Client: The target is a Death-on-curing family protein from the Terrabacteria group: MEFPTLSDVLSIHRLIVAETGGQSGLRDQGLLESALKAAENRHYYEEADVIACAATYAYHLCMAHAFIDGNKRVAAAVSETFLLINGWQLRMENVALVDMFLKIADGALLRDAIEEAFRHHAVAIGG

The starting binder is a nanobody, numbered sequentially along its chain: DVQLVESGGGLVQPGGSLRLSCAASESLLSIFFIAWYRQGPGEQRELVAVISIIGKSNYADSVKGRFTISRDNAKNMVYLLMSNLRPEDTAVYYCNRLNQSPWGQGTQVTVSS

In silico complex, binder last:
């Protein structure tokens, strides 16, 4: 299982801010590192699969508020990148994906529900 | 809005090679994922290769070891290098931002002896 590095996530955030015009800046690197470790620890200690780890990224990055701007978009981009590099594609319309991350940010969608949604929409590359 | 235009298709013999090109109308640095899909006659469109903004790639099992996706951010180009082509690789090939409308016209690849 391949995990994105801190450097990868910072690069993704930089590109998001450049595209949207939002304010750059990392508010708290410790919160970001903790969110990234949450997914890795689930794999290491709980034997979580790719889908479960992707949902863990989506939840914790979205809720960590580690960046000044772009936290939801970083969470979406990192979780989808993680899925793709580990052999999965999400068959979700962009509108549905945006709506899901809005609900995560509002506290209306919790980690187990995100995981179920990803399992429903994830298709193996080549499958 | 980013437009992606496919080119480089053609007729090739089995065992041959072909390089497809995907030209982006905007900087690739604003595009998180670009994938190559193909659609054979009467078939659904299938993902064959994907490359992320961080440069990592993945492939369908049917093309793994024969196809290579790459991106050239300076030229705003994504490529699909196809080697050891087989008749079953015959399809219209599309590049896309991960199954997002609208789709381009695609580029036809025909592998025939």
């Amino acid at each position: 299982m391949e995990f994105p590095t801190l450097s990868d996530v910072l690069s993704i955030h930089r590109l998001i801010v450049a595209e949207t015009g939002g304010q750059s800046g990392l508010r708290d690197q410790g919160l970001l590192e903790s969110a990234l470790k949450a997914a890795e620890n689930r794999h290491y200690y709980e034997e979580a699969d790719v889908i479960a780890c992707a949902a863990t990224y989506a939840y914790h990055l979205c809720m960590a508020h580690a960046f000044i701007d772009g936290n939801k978009r970083v969470a979406a981009a990192v979780s989808e990148t993680f899925l793709l590099i580990n052999g999965w594609q999400l068959r979700m319309e962009n509108v549905a994906l945006v709506d899901m991350f809005l609900k995560i940010a509002d506290g209306a969608l919790l980690r187990d529900a995100i995981e179920e949604a990803f399992r429903h929409h994830a298709v193996a590359i080549g499958g | 809005d980013v437009q992606l235009v496919e080119s480089g298709g053609g007729l090739v013999q089995p065992g041959g090679s072909l390089r497809l090109s995907c030209a982006a109308s905007e900087s690739l640095l604003s595009i998180f994922f670009i994938a190559w899909y193909r659609q054979g006659p009467g078939e659904q469109r299938e993902l064959v290769a994907v490359i992320s903004i961080i440069g990592k790639s993945n492939y369908a099992d049917s093309v793994k070891g024969r196809f290579t996706i790459s991106r050239d951010n300076a030229k705003n180009m994504v490529y699909l290098l196809m080697s050891n082509l087989r008749p079953e690789d015959t399809a219209v090939y599309y590049c896309n931002r991960l199954n997002q409308s609208p789709w381009g016209q695609g580029t036809q690849v025909t592998v025939s002896s």

Consultant: Every structure and outcome here is a computed prediction, with no experiment to confirm it.

Client: The first trial is F to L at position 33 in CDR1, where F33 rests against the target's E80, T81 and L84. Does that leave affinity intact?

Consultant: Predicted affinity actually increases, making this the best design so far. L33 keeps only the target's E80, and the binder's L47 loses target Q89. However, binder S27 gains a hydrogen bond to target E19, and binder L29 meets target L15 and E19. The smaller side chain may let CDR1 settle closer.

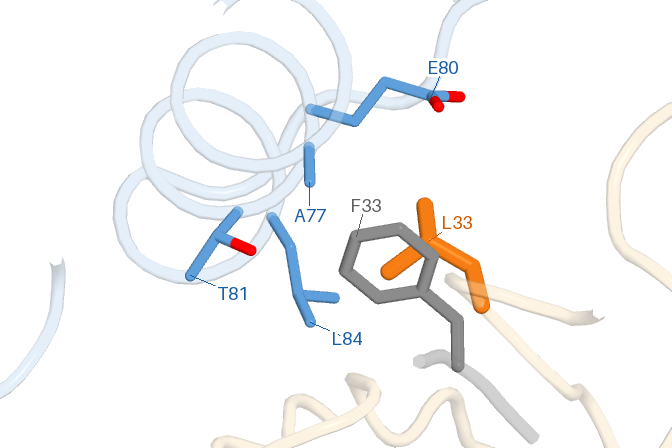
F to L at position 33, with the old side chain in gray, the new in orange, and target A77, E80, T81 and L84 in blue. These views use one predicted model apiece and draw its polar contacts as dashes; the text goes by what most predictions agree on, which may be fewer bonds.

Client: What would you expect from L to R at position 29, the leucine lying against target L15 and E19?

Consultant: Expect much weaker binding, so L29 stays. Arginine reaches the same residues but shows no salt bridge to the glutamate, and binder I54 loses target S11. This spot probably suits a compact hydrophobic side chain better than a long, charged one.

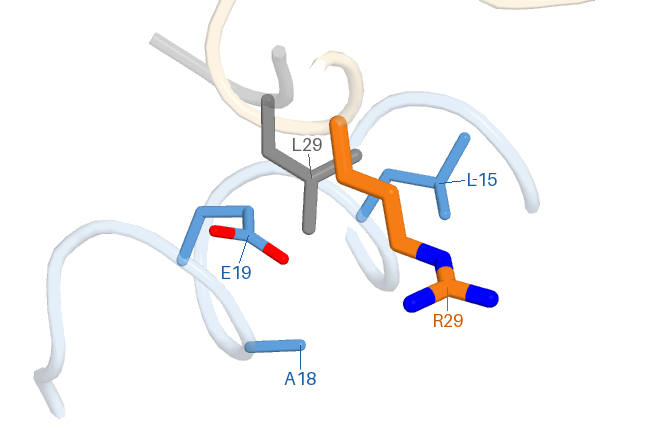
L to R at position 29, beside target L15, A18 and E19.

Client: Take S to G at position 27 with L to M at position 29. S27 hydrogen-bonds to target E19, and L29 touches target L15 and E19. Say whether the pair hurts or helps.

Consultant: It hurts predicted binding badly, and neither edit is kept. Neither new residue holds a steady contact, the binder shifts, and its F32 leaves target I16 and A77. Losing the serine hydroxyl and adding flexibility may loosen CDR1, though the two effects can't be separated.

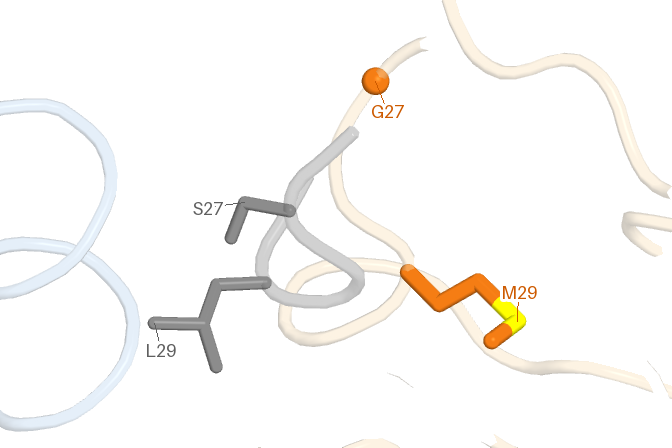
S to G at position 27 and L to M at position 29, with the old binder laid onto the new pose.

Client: What happens if we go with V to W at position 50, in CDR2? The valine sits against target L84.

Consultant: Modelled binding gets much weaker, so V50 stays. Tryptophan reaches target L84 and I85, but the pose moves, and CDR1 loses its hydrogen bond to target E19 and its contacts with target I16 and E80. The large ring probably pushes the binder out of place.

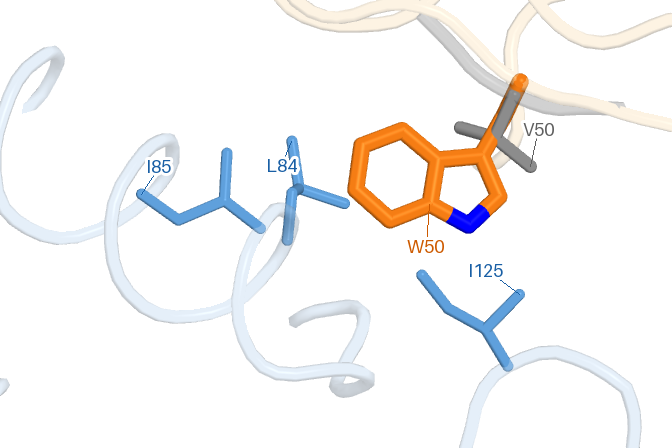
V to W at position 50 near target L84, I85 and I125, with the old binder laid onto the new pose.

Client: Does L to W at position 33, where leucine touches target E80, leave affinity intact?

Consultant: No, predicted affinity drops, and L33 stays. Tryptophan covers target E80, T81 and L84, as phenylalanine does, while the bond from binder S27 to target E19 disappears. Both rings fare worse than leucine, suggesting that bulk here costs contacts elsewhere in the loop.

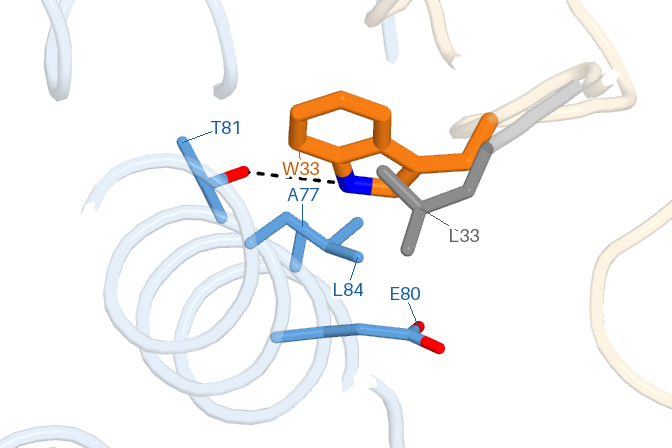
L to W at position 33, beside target A77, E80, T81 and L84.

Client: Next come K to Y at position 56 and, in CDR3, Q to E at position 100. K56 forms a salt bridge with target D8 and touches T81 and I85; Q100 hydrogen-bonds to target N94. What would you expect?

Consultant: Expect stronger binding, probably, and both edits join the best design so far. Y56 hydrogen-bonds to target D8 and lies against I85. E100 bonds to the backbone of target N94, despite the like charge of target E93 nearby, and binder N99 gains a hydrogen bond to target Q89. Tyrosine may suit a patch that is part polar and part hydrophobic, but neither edit can take the credit alone.

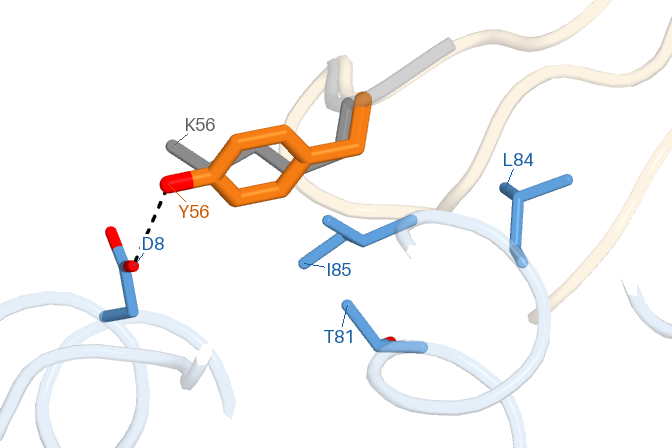
K to Y at position 56, beside target D8, T81, L84 and I85.

Client: Say whether I to W at position 54 with Y to H at position 56 hurts or helps. I54 touches target D8, S11 and I12, while Y56 engages target D8 and I85.

Consultant: It hurts severely in the prediction, and both edits are dropped. The binder can't be placed reliably, so there are no new contacts to interpret. Tryptophan may crowd the target helix, but histidine could also be responsible.

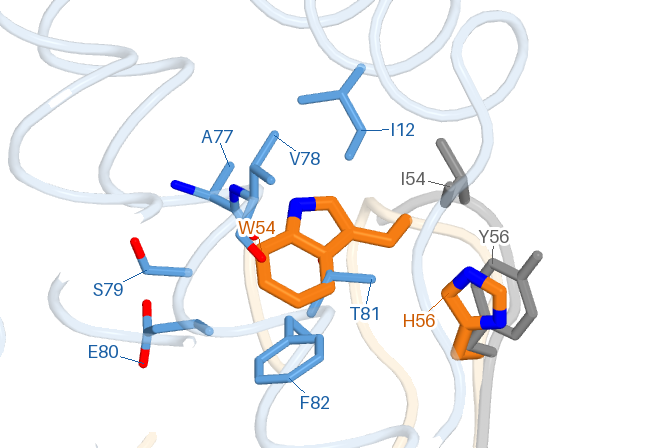
I to W at position 54 and Y to H at position 56, laid onto the earlier design's pose near target I12, A77, E80 and T81.

Client: What happens with Y to H at position 56 plus S to T at position 57? Y56 bonds to target D8 and touches I85; S57 only grazes target L84.

Consultant: Computed binding gets much weaker, so neither is kept. H56 touches target T81 and I85 but makes no bond to D8, perhaps because it is too short. The threonine has no steady contact and may share the blame.

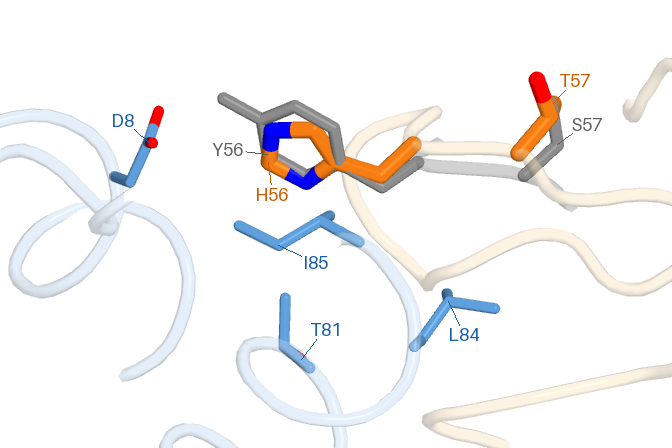
Y to H at position 56 and S to T at position 57, beside target D8, T81, L84 and I85.

Client: Does F to W at position 32 leave affinity intact? This CDR1 phenylalanine contacts target I16 and A77.

Consultant: No, predicted affinity drops, and F32 stays. Tryptophan keeps those partners and adds target R73 and A76, so the contacts don't explain the loss. Touching more of the target need not mean fitting it better.

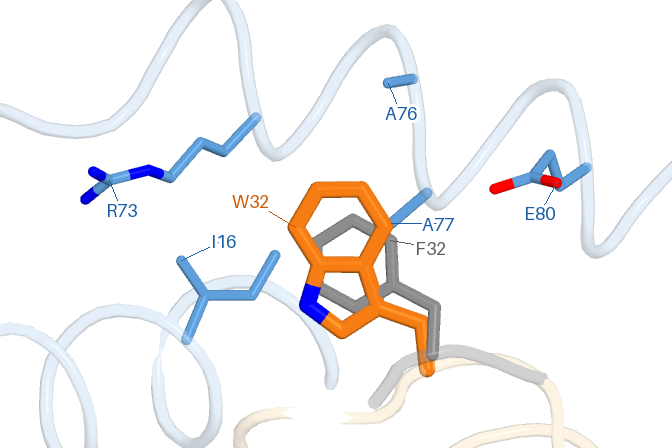
F to W at position 32, beside target I16, R73, A76, A77 and E80.

Client: What would you expect from I to V at position 54 with Y to W at position 56? I54 meets target D8, S11 and I12, and Y56 meets target D8 and I85.

Consultant: Expect far weaker binding, so both edits are discarded. No dependable pose emerges. Valine offers less hydrophobic surface and tryptophan lacks tyrosine's hydroxyl, and either could matter.

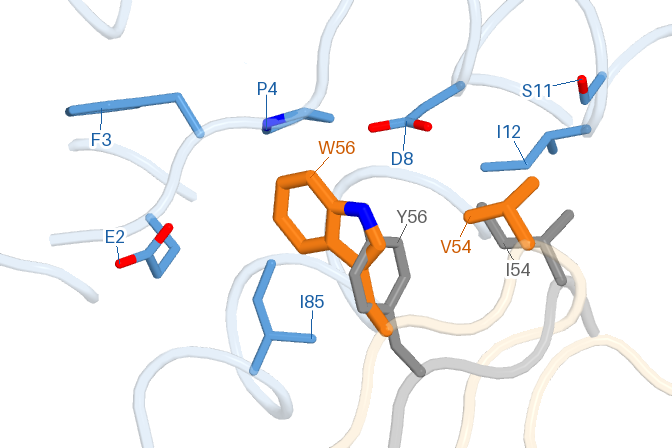
I to V at position 54 and Y to W at position 56, near target D8, S11, I12 and I85.

Client: Say whether S to N at position 52 hurts or helps. This CDR2 serine just brushes target T81 and L84.

Consultant: It helps predicted binding, and N52 enters the best design so far. Asparagine hydrogen-bonds to target T81 and rests against L84, probably bridging a gap that serine cannot. Binder Y56 also gains target T81, and binder E100 adds a bond to target N94, although binder F32 loses target I16.

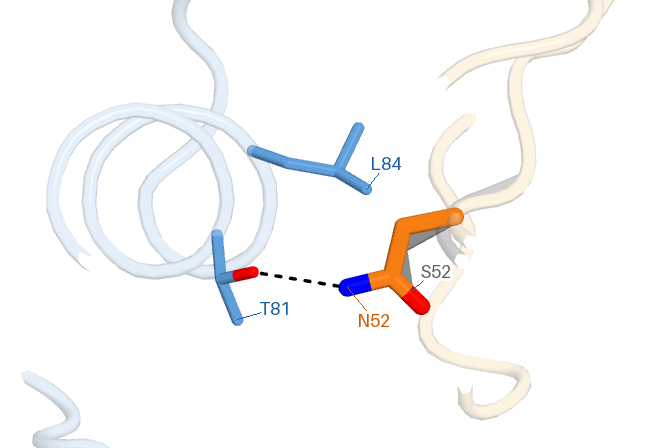
S to N at position 52, beside target T81 and L84.

Client: With N52 in place, binder F32 touches only target A77. What happens if we go with F to W at position 32 now?

Consultant: Modelled binding gets far weaker, and F32 stays. Tryptophan touches target I12 and A77, but binder S27, L29 and S30 all lose target E19. The larger ring seems to pry CDR1 off that helix.

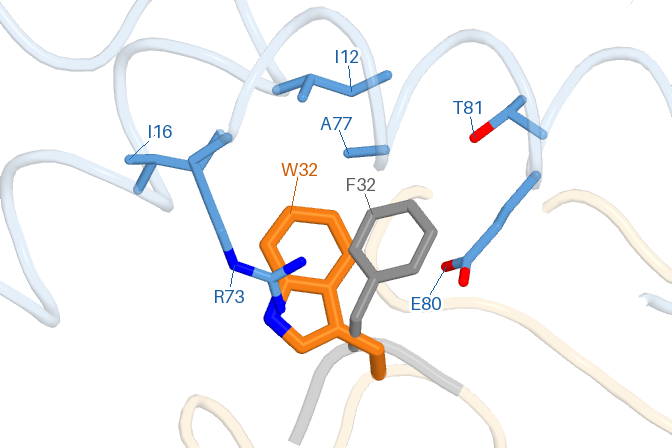
F to W at position 32, near target I12, I16, A77 and T81.

Client: Does L to M at position 29 with F to L at position 32 leave affinity intact? L29 contacts target L15 and E19, and F32 contacts target A77.

Consultant: No, computed affinity drops, and neither edit is kept. Those contacts persist and L32 adds target E80, while binder N99 loses its bond to target Q89. The original shapes may fit more snugly, but the loss can't be assigned to one edit.

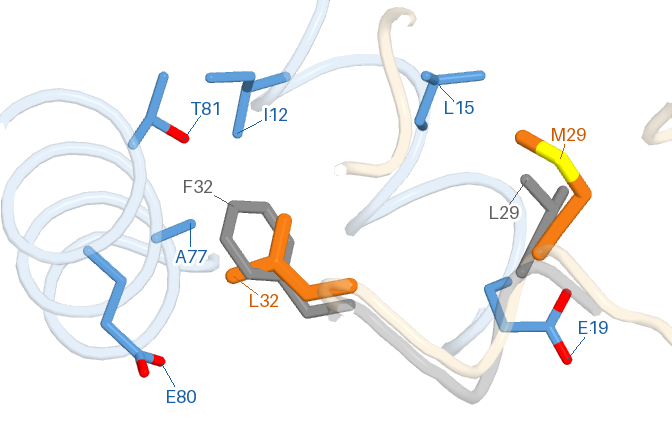
L to M at position 29 and F to L at position 32, near target L15, E19, A77 and E80.

Client: What would you expect from V to Y at position 50 with E to Q at position 100? V50 touches target L84, and E100 hydrogen-bonds to target N94.

Consultant: Expect much weaker binding, so V50 and E100 remain. The pose is too uncertain to read. Crowding at position 50 would agree with the tryptophan result there, though removing the charge at 100 may contribute.

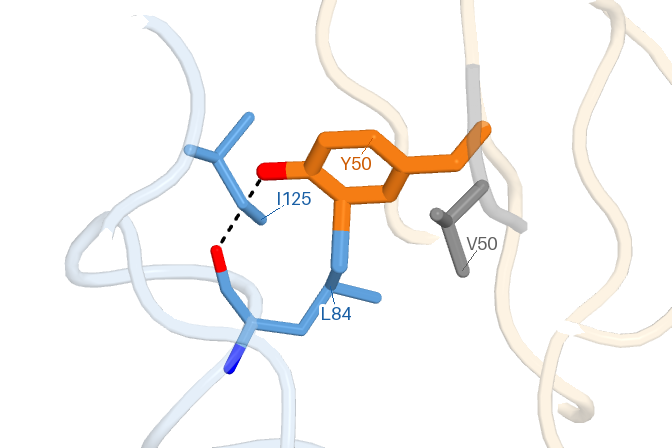
V to Y at position 50, beside target L84 and I125.

Client: Say whether Y to P at position 56 hurts or helps. The tyrosine bonds to target D8 and lies against T81 and I85.

Consultant: It hurts predicted binding greatly, so Y56 stays. The binder has no trustworthy placement. Proline has neither the aromatic ring nor the hydroxyl, and it may also distort the CDR2 backbone.

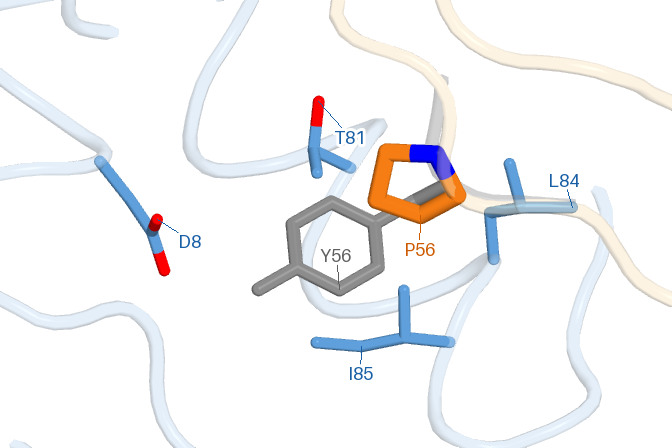
Y to P at position 56, beside target D8, T81, L84 and I85.

Client: What happens with I to L at position 53 and S to L at position 57? I53 contacts target L15, and S57 skims target L84.

Consultant: Predicted binding gets much weaker, and both edits are dropped. Each leucine touches what its predecessor does, while binder F32 gains target I12 and binder N99 loses its bond to target Q89. These modest changes don't explain so large a loss.

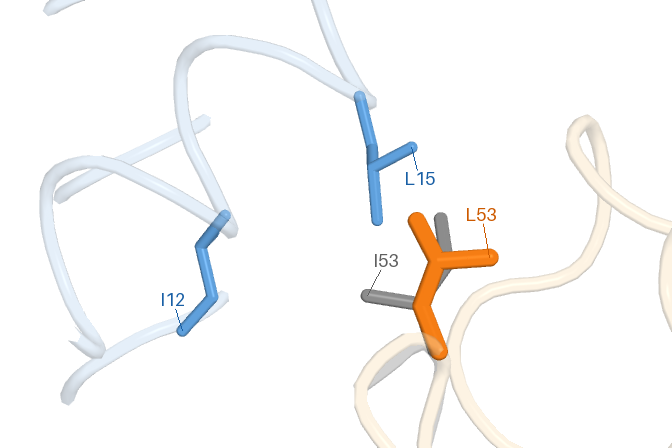
I to L at position 53, beside target I12 and L15.

Client: Does N to Y at position 58 leave affinity intact? N58 hydrogen-bonds to the backbone of target L84 and touches target I125.

Consultant: No, predicted affinity drops sharply, so N58 stays. Tyrosine lies against target I125 and G126 but lacks the backbone bond. Binder S30 also loses target E19, and binder E100 loses a bond to target N94. The small amide probably anchors CDR2 in a way the ring cannot.

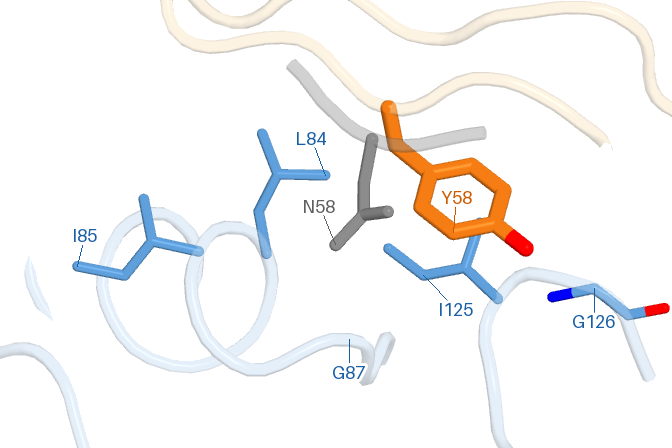
N to Y at position 58, near target L84, G87, I125 and G126.

Client: What would you expect from N to Q at position 52, where asparagine bonds to target T81 and touches L84?

Consultant: Expect far weaker binding, so N52 stays. Glutamine makes the same contacts, which leaves the loss unexplained by contacts alone. Since serine also fares worse, length may be decisive, with serine too short and glutamine too long.

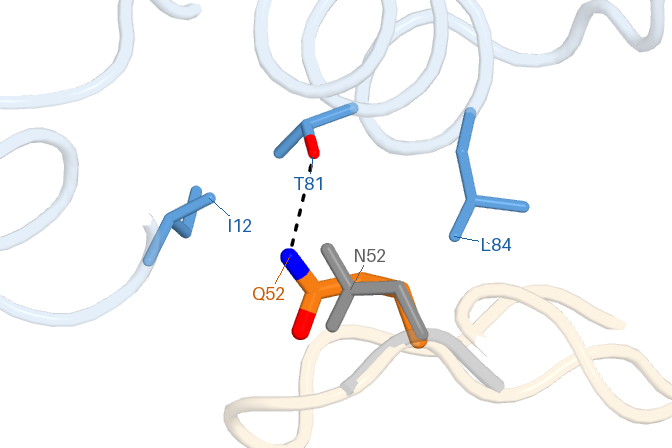
N to Q at position 52, beside target I12, T81 and L84.

Client: Which design is best overall?

Consultant: The one carrying F to L at position 33, S to N at position 52, K to Y at position 56 and Q to E at position 100. It is predicted to bind far better than the start, with a confidently modelled interface.

Its sequence is: DVQLVESGGGLVQPGGSLRLSCAASESLLSIFLIAWYRQGPGEQRELVAVINIIGYSNYADSVKGRFTISRDNAKNMVYLLMSNLRPEDTAVYYCNRLNESPWGQGTQVTVSS

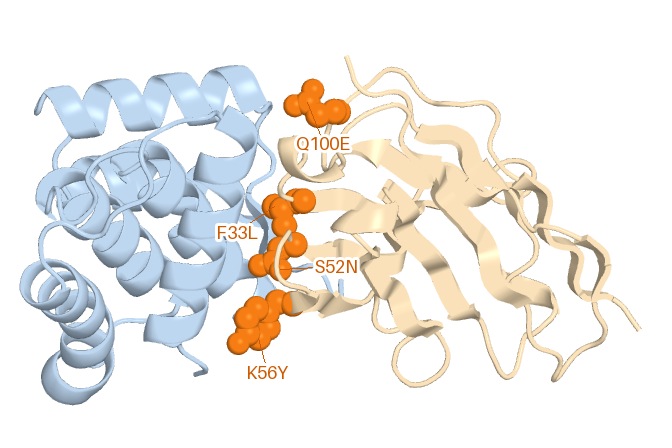
The whole final complex, with the target in pale blue, the binder in pale orange and the side chains that differ from the start as orange spheres.

Client: So what does this target want from a binder?

Consultant: The predictions favor closely sized hydrophobic side chains against its helices. In CDR1, that means L29 on target L15 and E19, F32 on target A77, and L33 by target E80. In CDR2, it means V50 on target L84, I53 on target L15, and I54 on target D8, S11 and I12, though the evidence for both isoleucines comes from paired edits.

They also favor hydrogen bonds made at a suitable reach: binder N52 to target T81, binder Y56 to target D8, and binder N58 to the backbone of target L84. Binder S27, N99 and E100 add bonds to target E19, Q89 and N94 respectively, but their separate value is unknown.

The predictions argue against aromatic rings at binder positions 33, 50 and 58, tryptophan at 32, arginine at 29, glutamine at 52 and proline at 56. Above all, they discourage extra bulk that gains local contact while pulling CDR1 away from the target's E19.